Reading substitutions at a minibinder interface

The target is a Streptomyces protein of peptidase inhibitor family I36. Its site combines aromatic and aliphatic side chains on strands with loops rich in small and polar residues.

Target sequence: MKHSEPMRSALFAGVLVLAALATTQTAQAAPSSTNATCPSNAICLWTGVSYSGAQYNWTGGYKDLPAAWRDHSYSFIANRSGAFIDWSGGQKTCRSVSKGHYAARYDTGFGKKIDAVGDNC

Starting binder, 68 residues: GEDDDDGVHQMPSPSQIVEIGLAMYRNNKSLSASEVREMVKDMAKNVSASEAPEVLARLERLLAEEEQ

Structure prediction before any mutation:
Amino acid sequence: MKHSEPMRSALFAGVLVLAALATTQTAQAAPSSTNATCPSNAICLWTGVSYSGAQYNWTGGYKDLPAAWRDHSYSFIANRSGAFIDWSGGQKTCRSVSKGHYAARYDTGFGKKIDAVGDNC
Amino acid sequence: GEDDDDGVHQMPSPSQIVEIGLAMYRNNKSLSASEVREMVKDMAKNVSASEAPEVLARLERLLAEEEQ
Repeated sequence: MKHSEPMRSALFAGVLVLAALATTQTAQAAPSSTNATCPSNAICLWTGVSYSGAQYNWTGGYKDLPAAWRDHSYSFIANRSGAFIDWSGGQKTCRSVSKGHYAARYDTGFGKKIDAVGDNC
Repeated sequence: GEDDDDGVHQMPSPSQIVEIGLAMYRNNKSLSASEVREMVKDMAKNVSASEAPEVLARLERLLAEEEQ
């Protein structure tokens, strides 16, 4: 009759411990951008569409994106110019980004490919 | 072509800046209305320093309505 009971004894201790270790929220909590701003000298990139998820603020120089934003920068606001860079099989593809550019849904564009940000192509 | 990067727009209008702020608020449950205003403040000034106060005031009013 009661069929929801079987799971309790099998999952008691070991599974939760392993899941907690695997999901230790490792890099999740601390992007450099937790200050809740998109400054005038930055390009701001989000992992989700419509400025959702984790935010990374880039303020200049060549930077390889942190892992969460690589191939997964799905919205952005550019308060300064720069360039988005995709490295694939030794090939560089680059998009110039102008001050004033923005995208609420960048999962349809270069946001699925971006690996790095720089001052120019 | 490659230069036609899908989803990218240039120089948001005042209404589009307000829409960006509303989207941030709706999609980031940890952000307060005050934090959203700060998020878009520099973009608003970059687009038009003279219009930025009114754009931010409009956003503030709409965010207050969302809180209800």

The structures and binding effects described here are computed, and none has been measured. Each round alters the parent, meaning the best design so far. Substitutions are always in the binder, and the residues they contact belong to the target.

Round 1. Binder Ile20 rests against target Tyr51 and Tyr102, and Met43 against target Ile77. Would you expect p.Ile20Met with p.Met43Asn to help this binder engage the target?

Prediction: No, they should greatly hinder engagement. No reliable pose emerges. Disturbed hydrophobic packing is a plausible cause, though either substitution could be responsible.

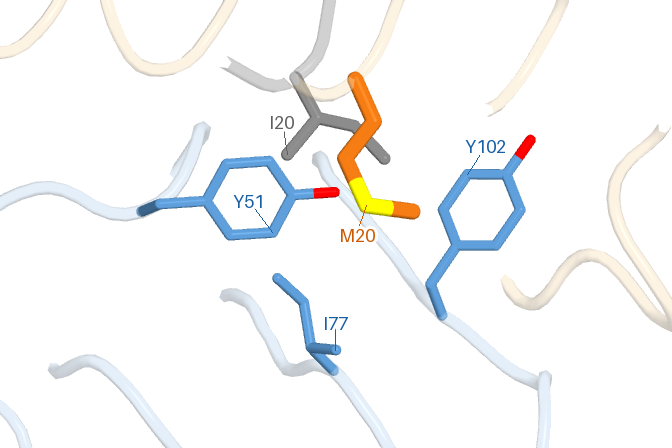
p.Ile20Met near target Tyr51, Ile77 and Tyr102, with the old side chain gray, the new one orange and target residues blue. These views use one predicted model apiece and draw its polar contacts as dashes; some don't hold up in repeat predictions, and the text doesn't count them.

Round 2. Binder Asp5 touches target Arg95 and hydrogen-bonds to Tyr106 and the Phe110 backbone. Asp42 touches target Pro39 and Ser40, hydrogen-bonding to the latter's backbone. Is binding better after p.Asp5Tyr and p.Asp42Lys, or not?

Prediction: Not better; it should be far worse. The variant cannot be placed with confidence, perhaps because both carboxylates are gone.

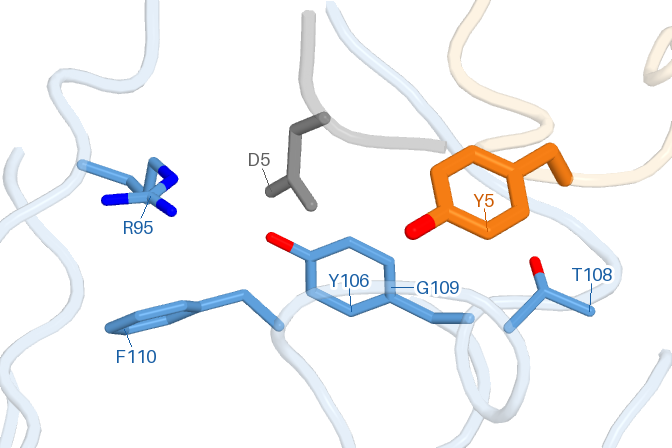
p.Asp5Tyr, laid onto the parent's pose, with target Arg95, Tyr106, Thr108, Gly109 and Phe110.

Round 3. Binder Glu2 has no lasting contact, and Asn27 grazes target Ser50 and Ser52. What do p.Glu2Thr and p.Asn27Leu do to affinity?

Prediction: They sharply reduce expected affinity. The pose becomes uncertain, which such sparse original contacts do not explain.

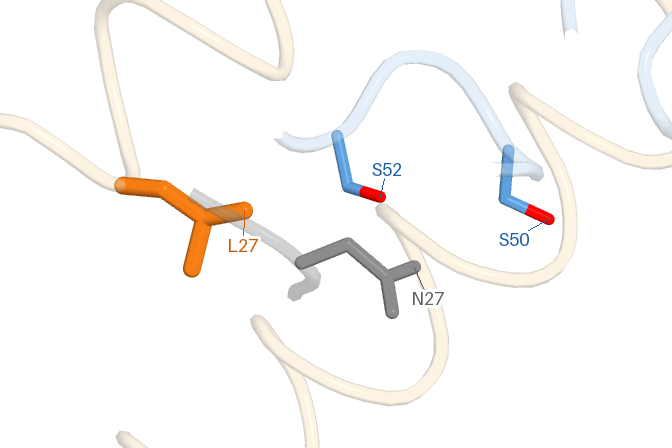
p.Asn27Leu, laid onto the parent's pose, with target Ser50 and Ser52.

Round 4. Binder Gln10 touches target His101, while Met39 lies against target Ala36, Thr37 and Gln55. Would a variant with p.Gln10Thr and p.Met39Lys be preferred over the parent?

Prediction: No, the parent should bind far better. Thr10 retains the His101 contact. Lys39 keeps Ala36 and hydrogen-bonds to target Gln55 and the Asn35 backbone, but loses Thr37. Those bonds may not repay the cost of partly burying a charge.

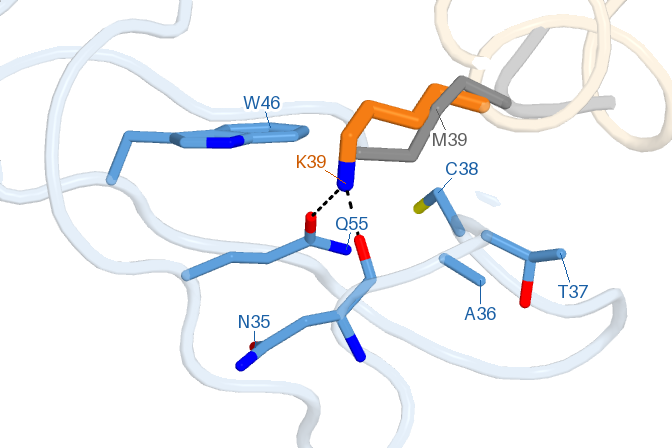
p.Met39Lys with target Asn35, Ala36, Thr37, Trp46 and Gln55.

Round 5. Binder His9 lies against target Tyr102, their backbones hydrogen-bonded, and Ile20 meets target Tyr51 and Tyr102. Do p.His9Ile and p.Ile20Leu favour or disfavour binding?

Prediction: They disfavour modelled binding. Ile9 preserves the old contacts and Leu20 adds target Ile77, but binder Met11 loses its packing and backbone bond with target Gly100. Extra packing may come at the expense of backbone pairing.

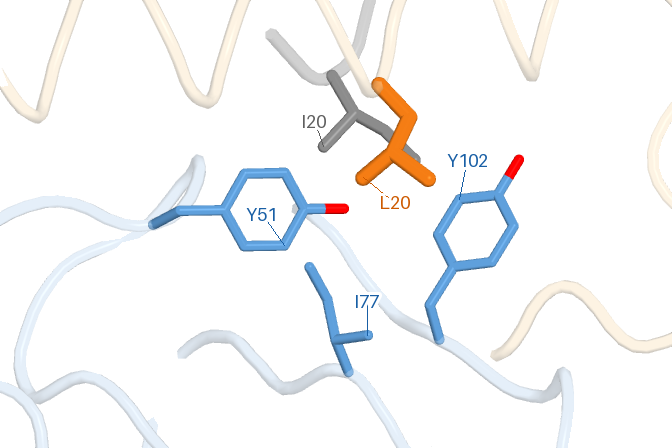
p.Ile20Leu with target Tyr51, Ile77 and Tyr102.

Round 6. Binder Asn28 and Asp42 hydrogen-bond to the backbones of target Tyr51 and Ser40, respectively. Up, down, or flat: binding after p.Asn28Glu and p.Asp42Glu?

Prediction: Far down. Glu28 merely brushes target Gly53, Glu42 stays against Pro39 and Ser40, and both hydrogen bonds vanish. The longer side chains probably overshoot their partners.

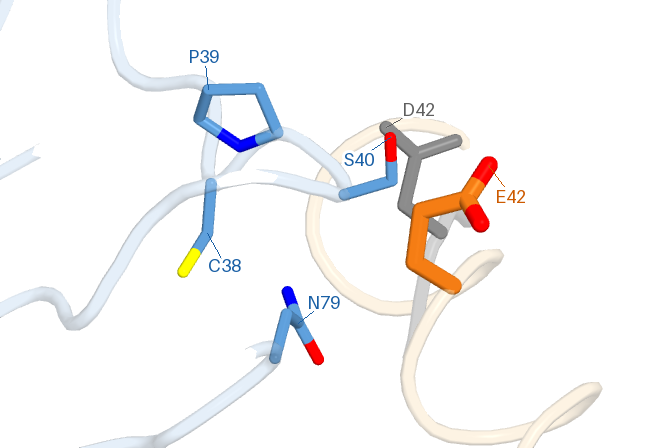
p.Asp42Glu with target Cys38, Pro39, Ser40 and Asn79.

Round 7. The parent is still the starting design. Its Gln16, in the first helix, hydrogen-bonds to target Tyr102, and Met43, in the second, touches target Ile77. Would you expect p.Gln16Asp with p.Met43Gln to help engagement?

Prediction: Yes, they should help, and both are carried forward. Asp16 scarcely reaches Tyr102, while Gln43 keeps the Ile77 contact. Glutamine offers roughly methionine's reach with a polar tip, but the contacts do not explain the gain.

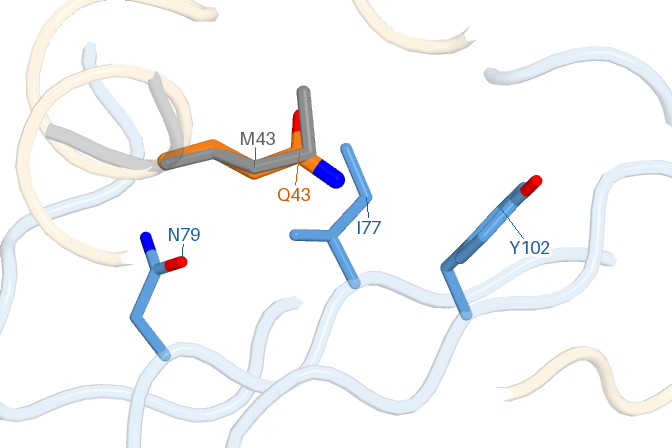
p.Met43Gln with target Ile77, Asn79 and Tyr102.

Round 8. Binder Met24 leans on target Tyr51, and Asp42 on target Pro39 and Ser40. Is binding better after p.Met24Phe and p.Asp42His, or not?

Prediction: Not better; it should be much worse. No dependable pose is found. Rigid rings may fit poorly where a flexible chain and a small acid sit in the parent.

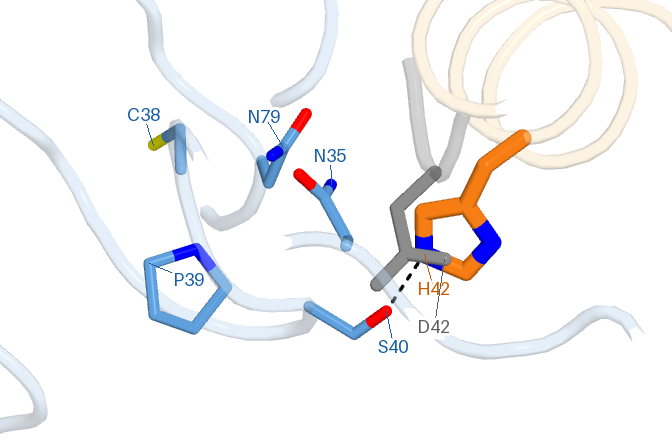
p.Asp42His with target Asn35, Cys38, Pro39, Ser40 and Asn79.

Round 9. Binder Asp5 contacts target Arg95, Tyr106 and Phe110, and Gln43 contacts target Ile77. What do p.Asp5Met and p.Gln43Asn do to affinity?

Prediction: They greatly reduce expected affinity, leaving the placement unresolved. Methionine cannot reproduce aspartate's hydrogen bonds, and asparagine may be too short for Ile77, consistent with round 1.

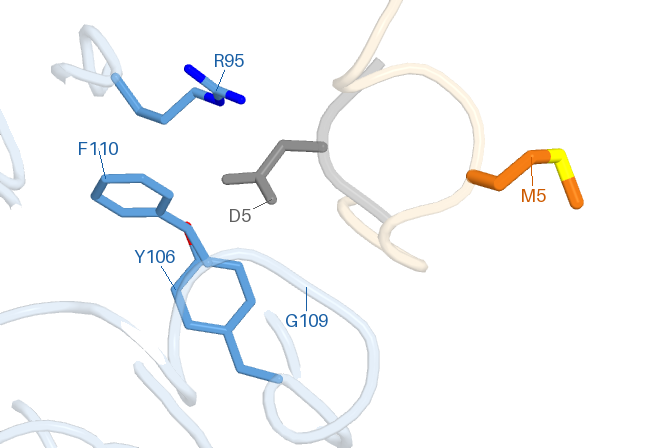
p.Asp5Met, laid onto the parent's pose, with target Arg95, Tyr106, Gly109 and Phe110.

Round 10. Binder Ile20 sits against target Tyr51 and Tyr102, and Glu35 against target Ala36. Would a variant with p.Ile20Val and p.Glu35Asn be preferred over the parent?

Prediction: No, the parent should bind much better. The variant has no convincing pose. Valine may underfill the space beside the tyrosines, though its effect is not isolated.

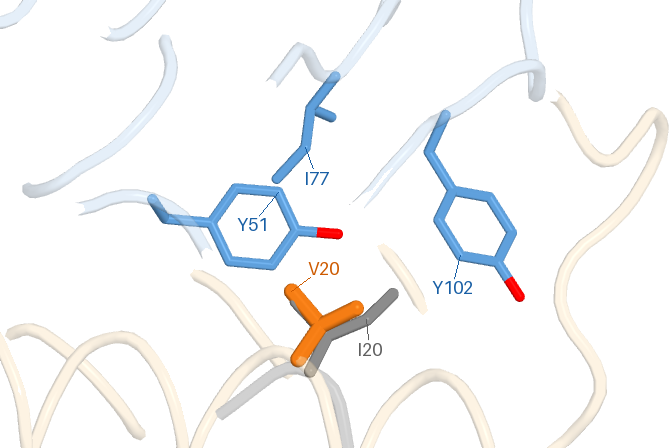
p.Ile20Val with target Tyr51, Ile77 and Tyr102.

Round 11. Binder Gly7 skims target Tyr102 through Arg105 and Thr108, while Asp42 bonds to the target's Ser40 backbone. Do p.Gly7Ile and p.Asp42Asn favour or disfavour binding?

Prediction: They strongly disfavour modelled binding. Ile7 only grazes target Ala103 and Arg105, and Asn42 bonds to the Cys38 backbone instead. Binder Asp4 gains a salt bridge to target Arg95, while binder Asp5 loses Arg95 and Tyr106. Replacing flexible glycine may reshape this loop.

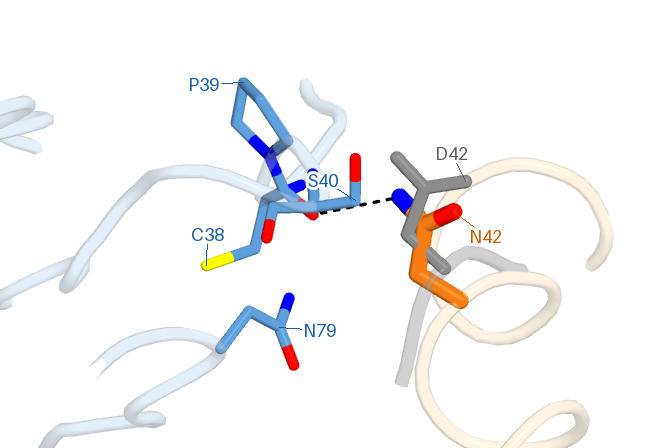
p.Asp42Asn with target Cys38, Pro39, Ser40 and Asn79.

Round 12. Binder Asp5 meets target Arg95, Tyr106 and Phe110, and Glu35 meets target Ala36. Up, down, or flat: binding after p.Asp5Ala and p.Glu35Ile?

Prediction: Steeply down. Ala5 holds no stable contact, and Ile35 hardly reaches Ala36. Binder Asp6 forms a salt bridge with target Arg95, apparently insufficient compensation.

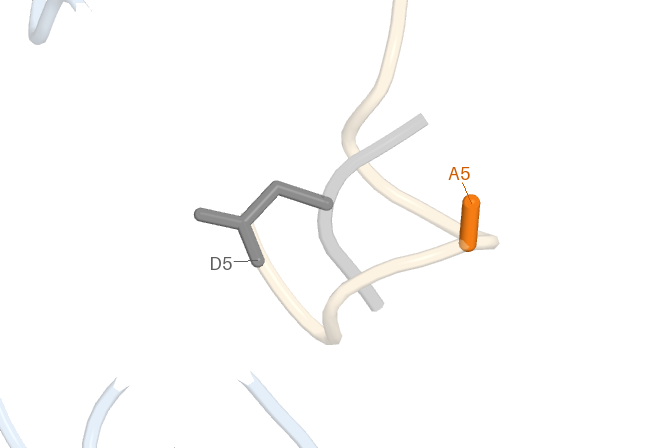
p.Asp5Ala, with the parent laid onto the new pose and no target residue close enough to draw.

Round 13. Binder Val8 nestles among target Phe76, His101 and Tyr106, while Glu2 has no steady partner. Would you expect p.Glu2Asp with p.Val8Trp to help engagement?

Prediction: No, they should hinder it severely. Asp2 remains unengaged, and Trp8 touches target Ala103 and Tyr106. The pose shifts, and binder Asp5 loses target Arg95 and Tyr106, suggesting that tryptophan is too large for valine's niche.

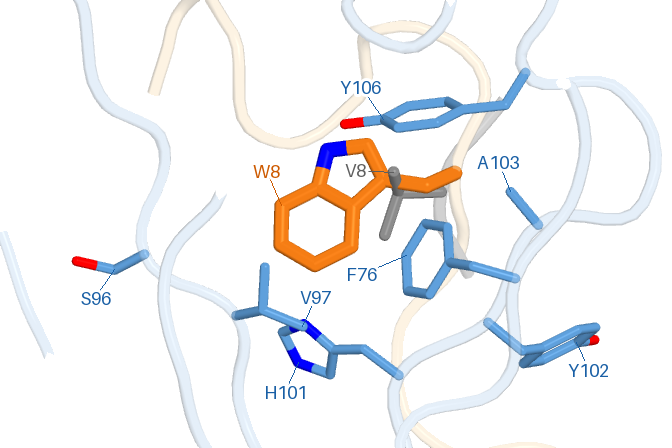
p.Val8Trp with target Phe76, His101, Ala103, Tyr106 and their neighbours.

Round 14. Binder Ile20 contacts target Tyr51 and Tyr102, and Met39 spans target Ala36, Thr37, Trp46 and Gln55. Is binding better after p.Ile20Gln and p.Met39Val, or not?

Prediction: Not better; it should be far worse. No trustworthy pose results. Added polarity at position 20 and shorter reach at 39 could each weaken packing.

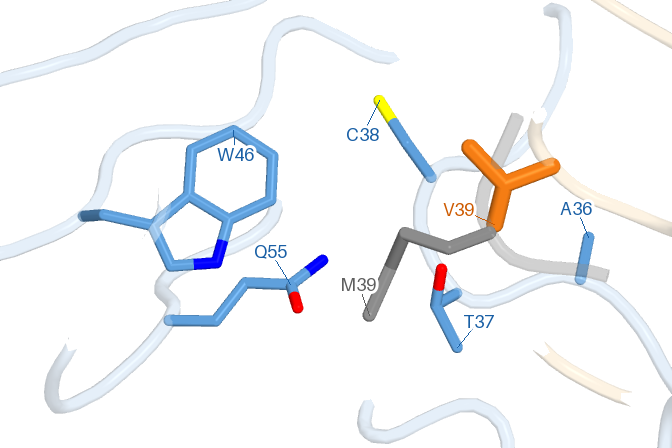
p.Met39Val with target Ala36, Thr37, Cys38, Trp46 and Gln55.

Round 15. Binder Met39 covers that same patch, while Asn46 hydrogen-bonds to target Asn79 and touches Lys99. What do p.Met39Tyr and p.Asn46Pro do to affinity?

Prediction: They greatly lower expected affinity. Tyr39 keeps only target Thr37, Pro46 has no lasting contact, and binder Asp42 loses its bond to target Ser40. Proline lacks asparagine's side-chain amide and may also distort the helix.

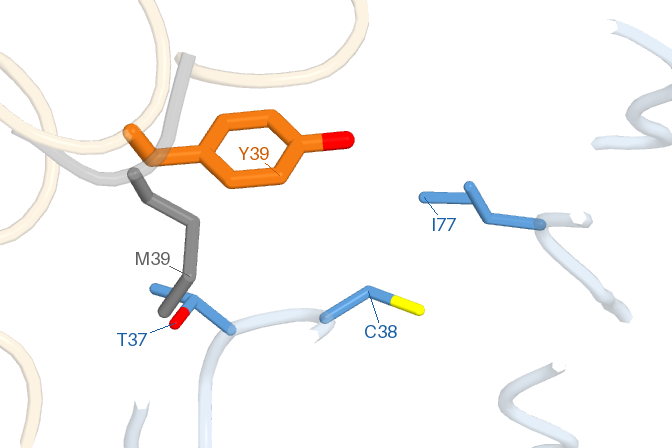
p.Met39Tyr, with the parent laid onto the new pose, beside target Thr37, Cys38 and Ile77.

Round 16. In this parent, Gln10 lightly brushes target Gly100, His101 and Tyr102, and Ala23 just reaches target Ser50. Would a variant with p.Gln10Ser and p.Ala23Thr be preferred?

Prediction: Yes, it should bind better, and both substitutions are kept. Ser10 remains peripheral, while Thr23 settles against target Ser50 and Tyr51. That added packing is a plausible reason, although serine's contribution cannot be separated.

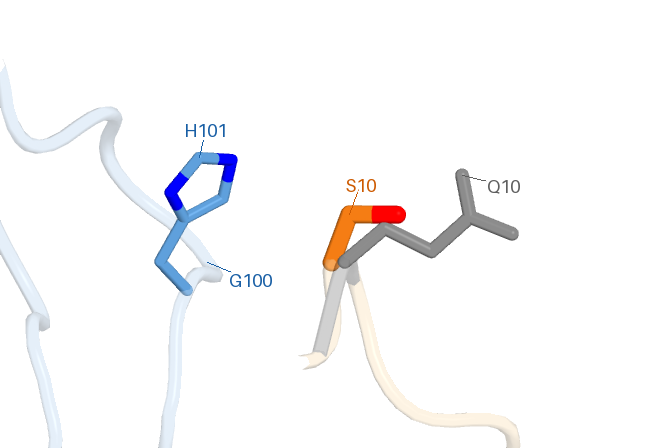
p.Gln10Ser with target Gly100 and His101.

The best design carries p.Gln10Ser, p.Gln16Asp, p.Ala23Thr and p.Met43Gln. It is predicted to bind far better than the start, through a confidently modelled interface.

Final sequence: GEDDDDGVHSMPSPSDIVEIGLTMYRNNKSLSASEVREMVKDQAKNVSASEAPEVLARLERLLAEEEQ

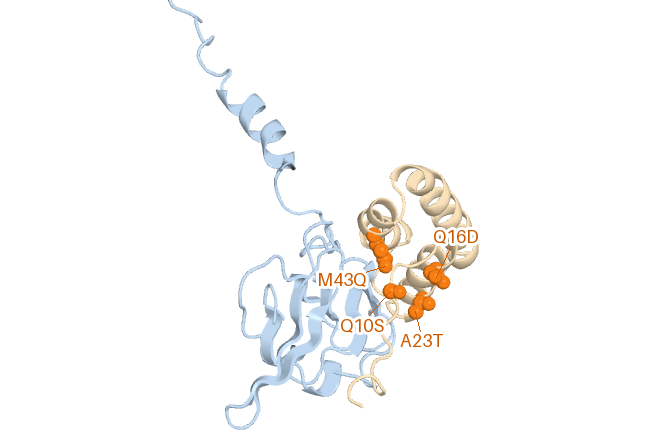
The whole final complex, with the target pale blue, the binder pale orange and side chains that differ from the start as orange spheres.

What does this target want? Because substitutions come in pairs here, preferences at single positions are inferences. The predictions favour a compact hydrophobic Val8 beside target Phe76, His101 and Tyr106, followed by backbone pairing of binder His9 and Met11 with target Tyr102 and Gly100. In the first helix, they favour Ile20 against target Tyr51 and Tyr102, with small Thr23 and flexible Met24 also on Tyr51. In the second, they favour long, uncharged side chains: Met39 by target Trp46 and Gln43 by target Ile77. Short polar binder residues Asn28, Asp42 and Asn46 supply hydrogen bonds to the target backbone at Tyr51, Ser40 and Asn79.

The predictions argue against bulk at binder positions 7 and 8, asparagine at 43, proline at 46, and replacing Ile20, Met39 or Asp42, even conservatively. Binder Asp5 also seems worth retaining: it is not among the final contacts, but every variant replacing it fares far worse. Overall, they favour modest changes that leave existing packing and bonds to the target backbone in place.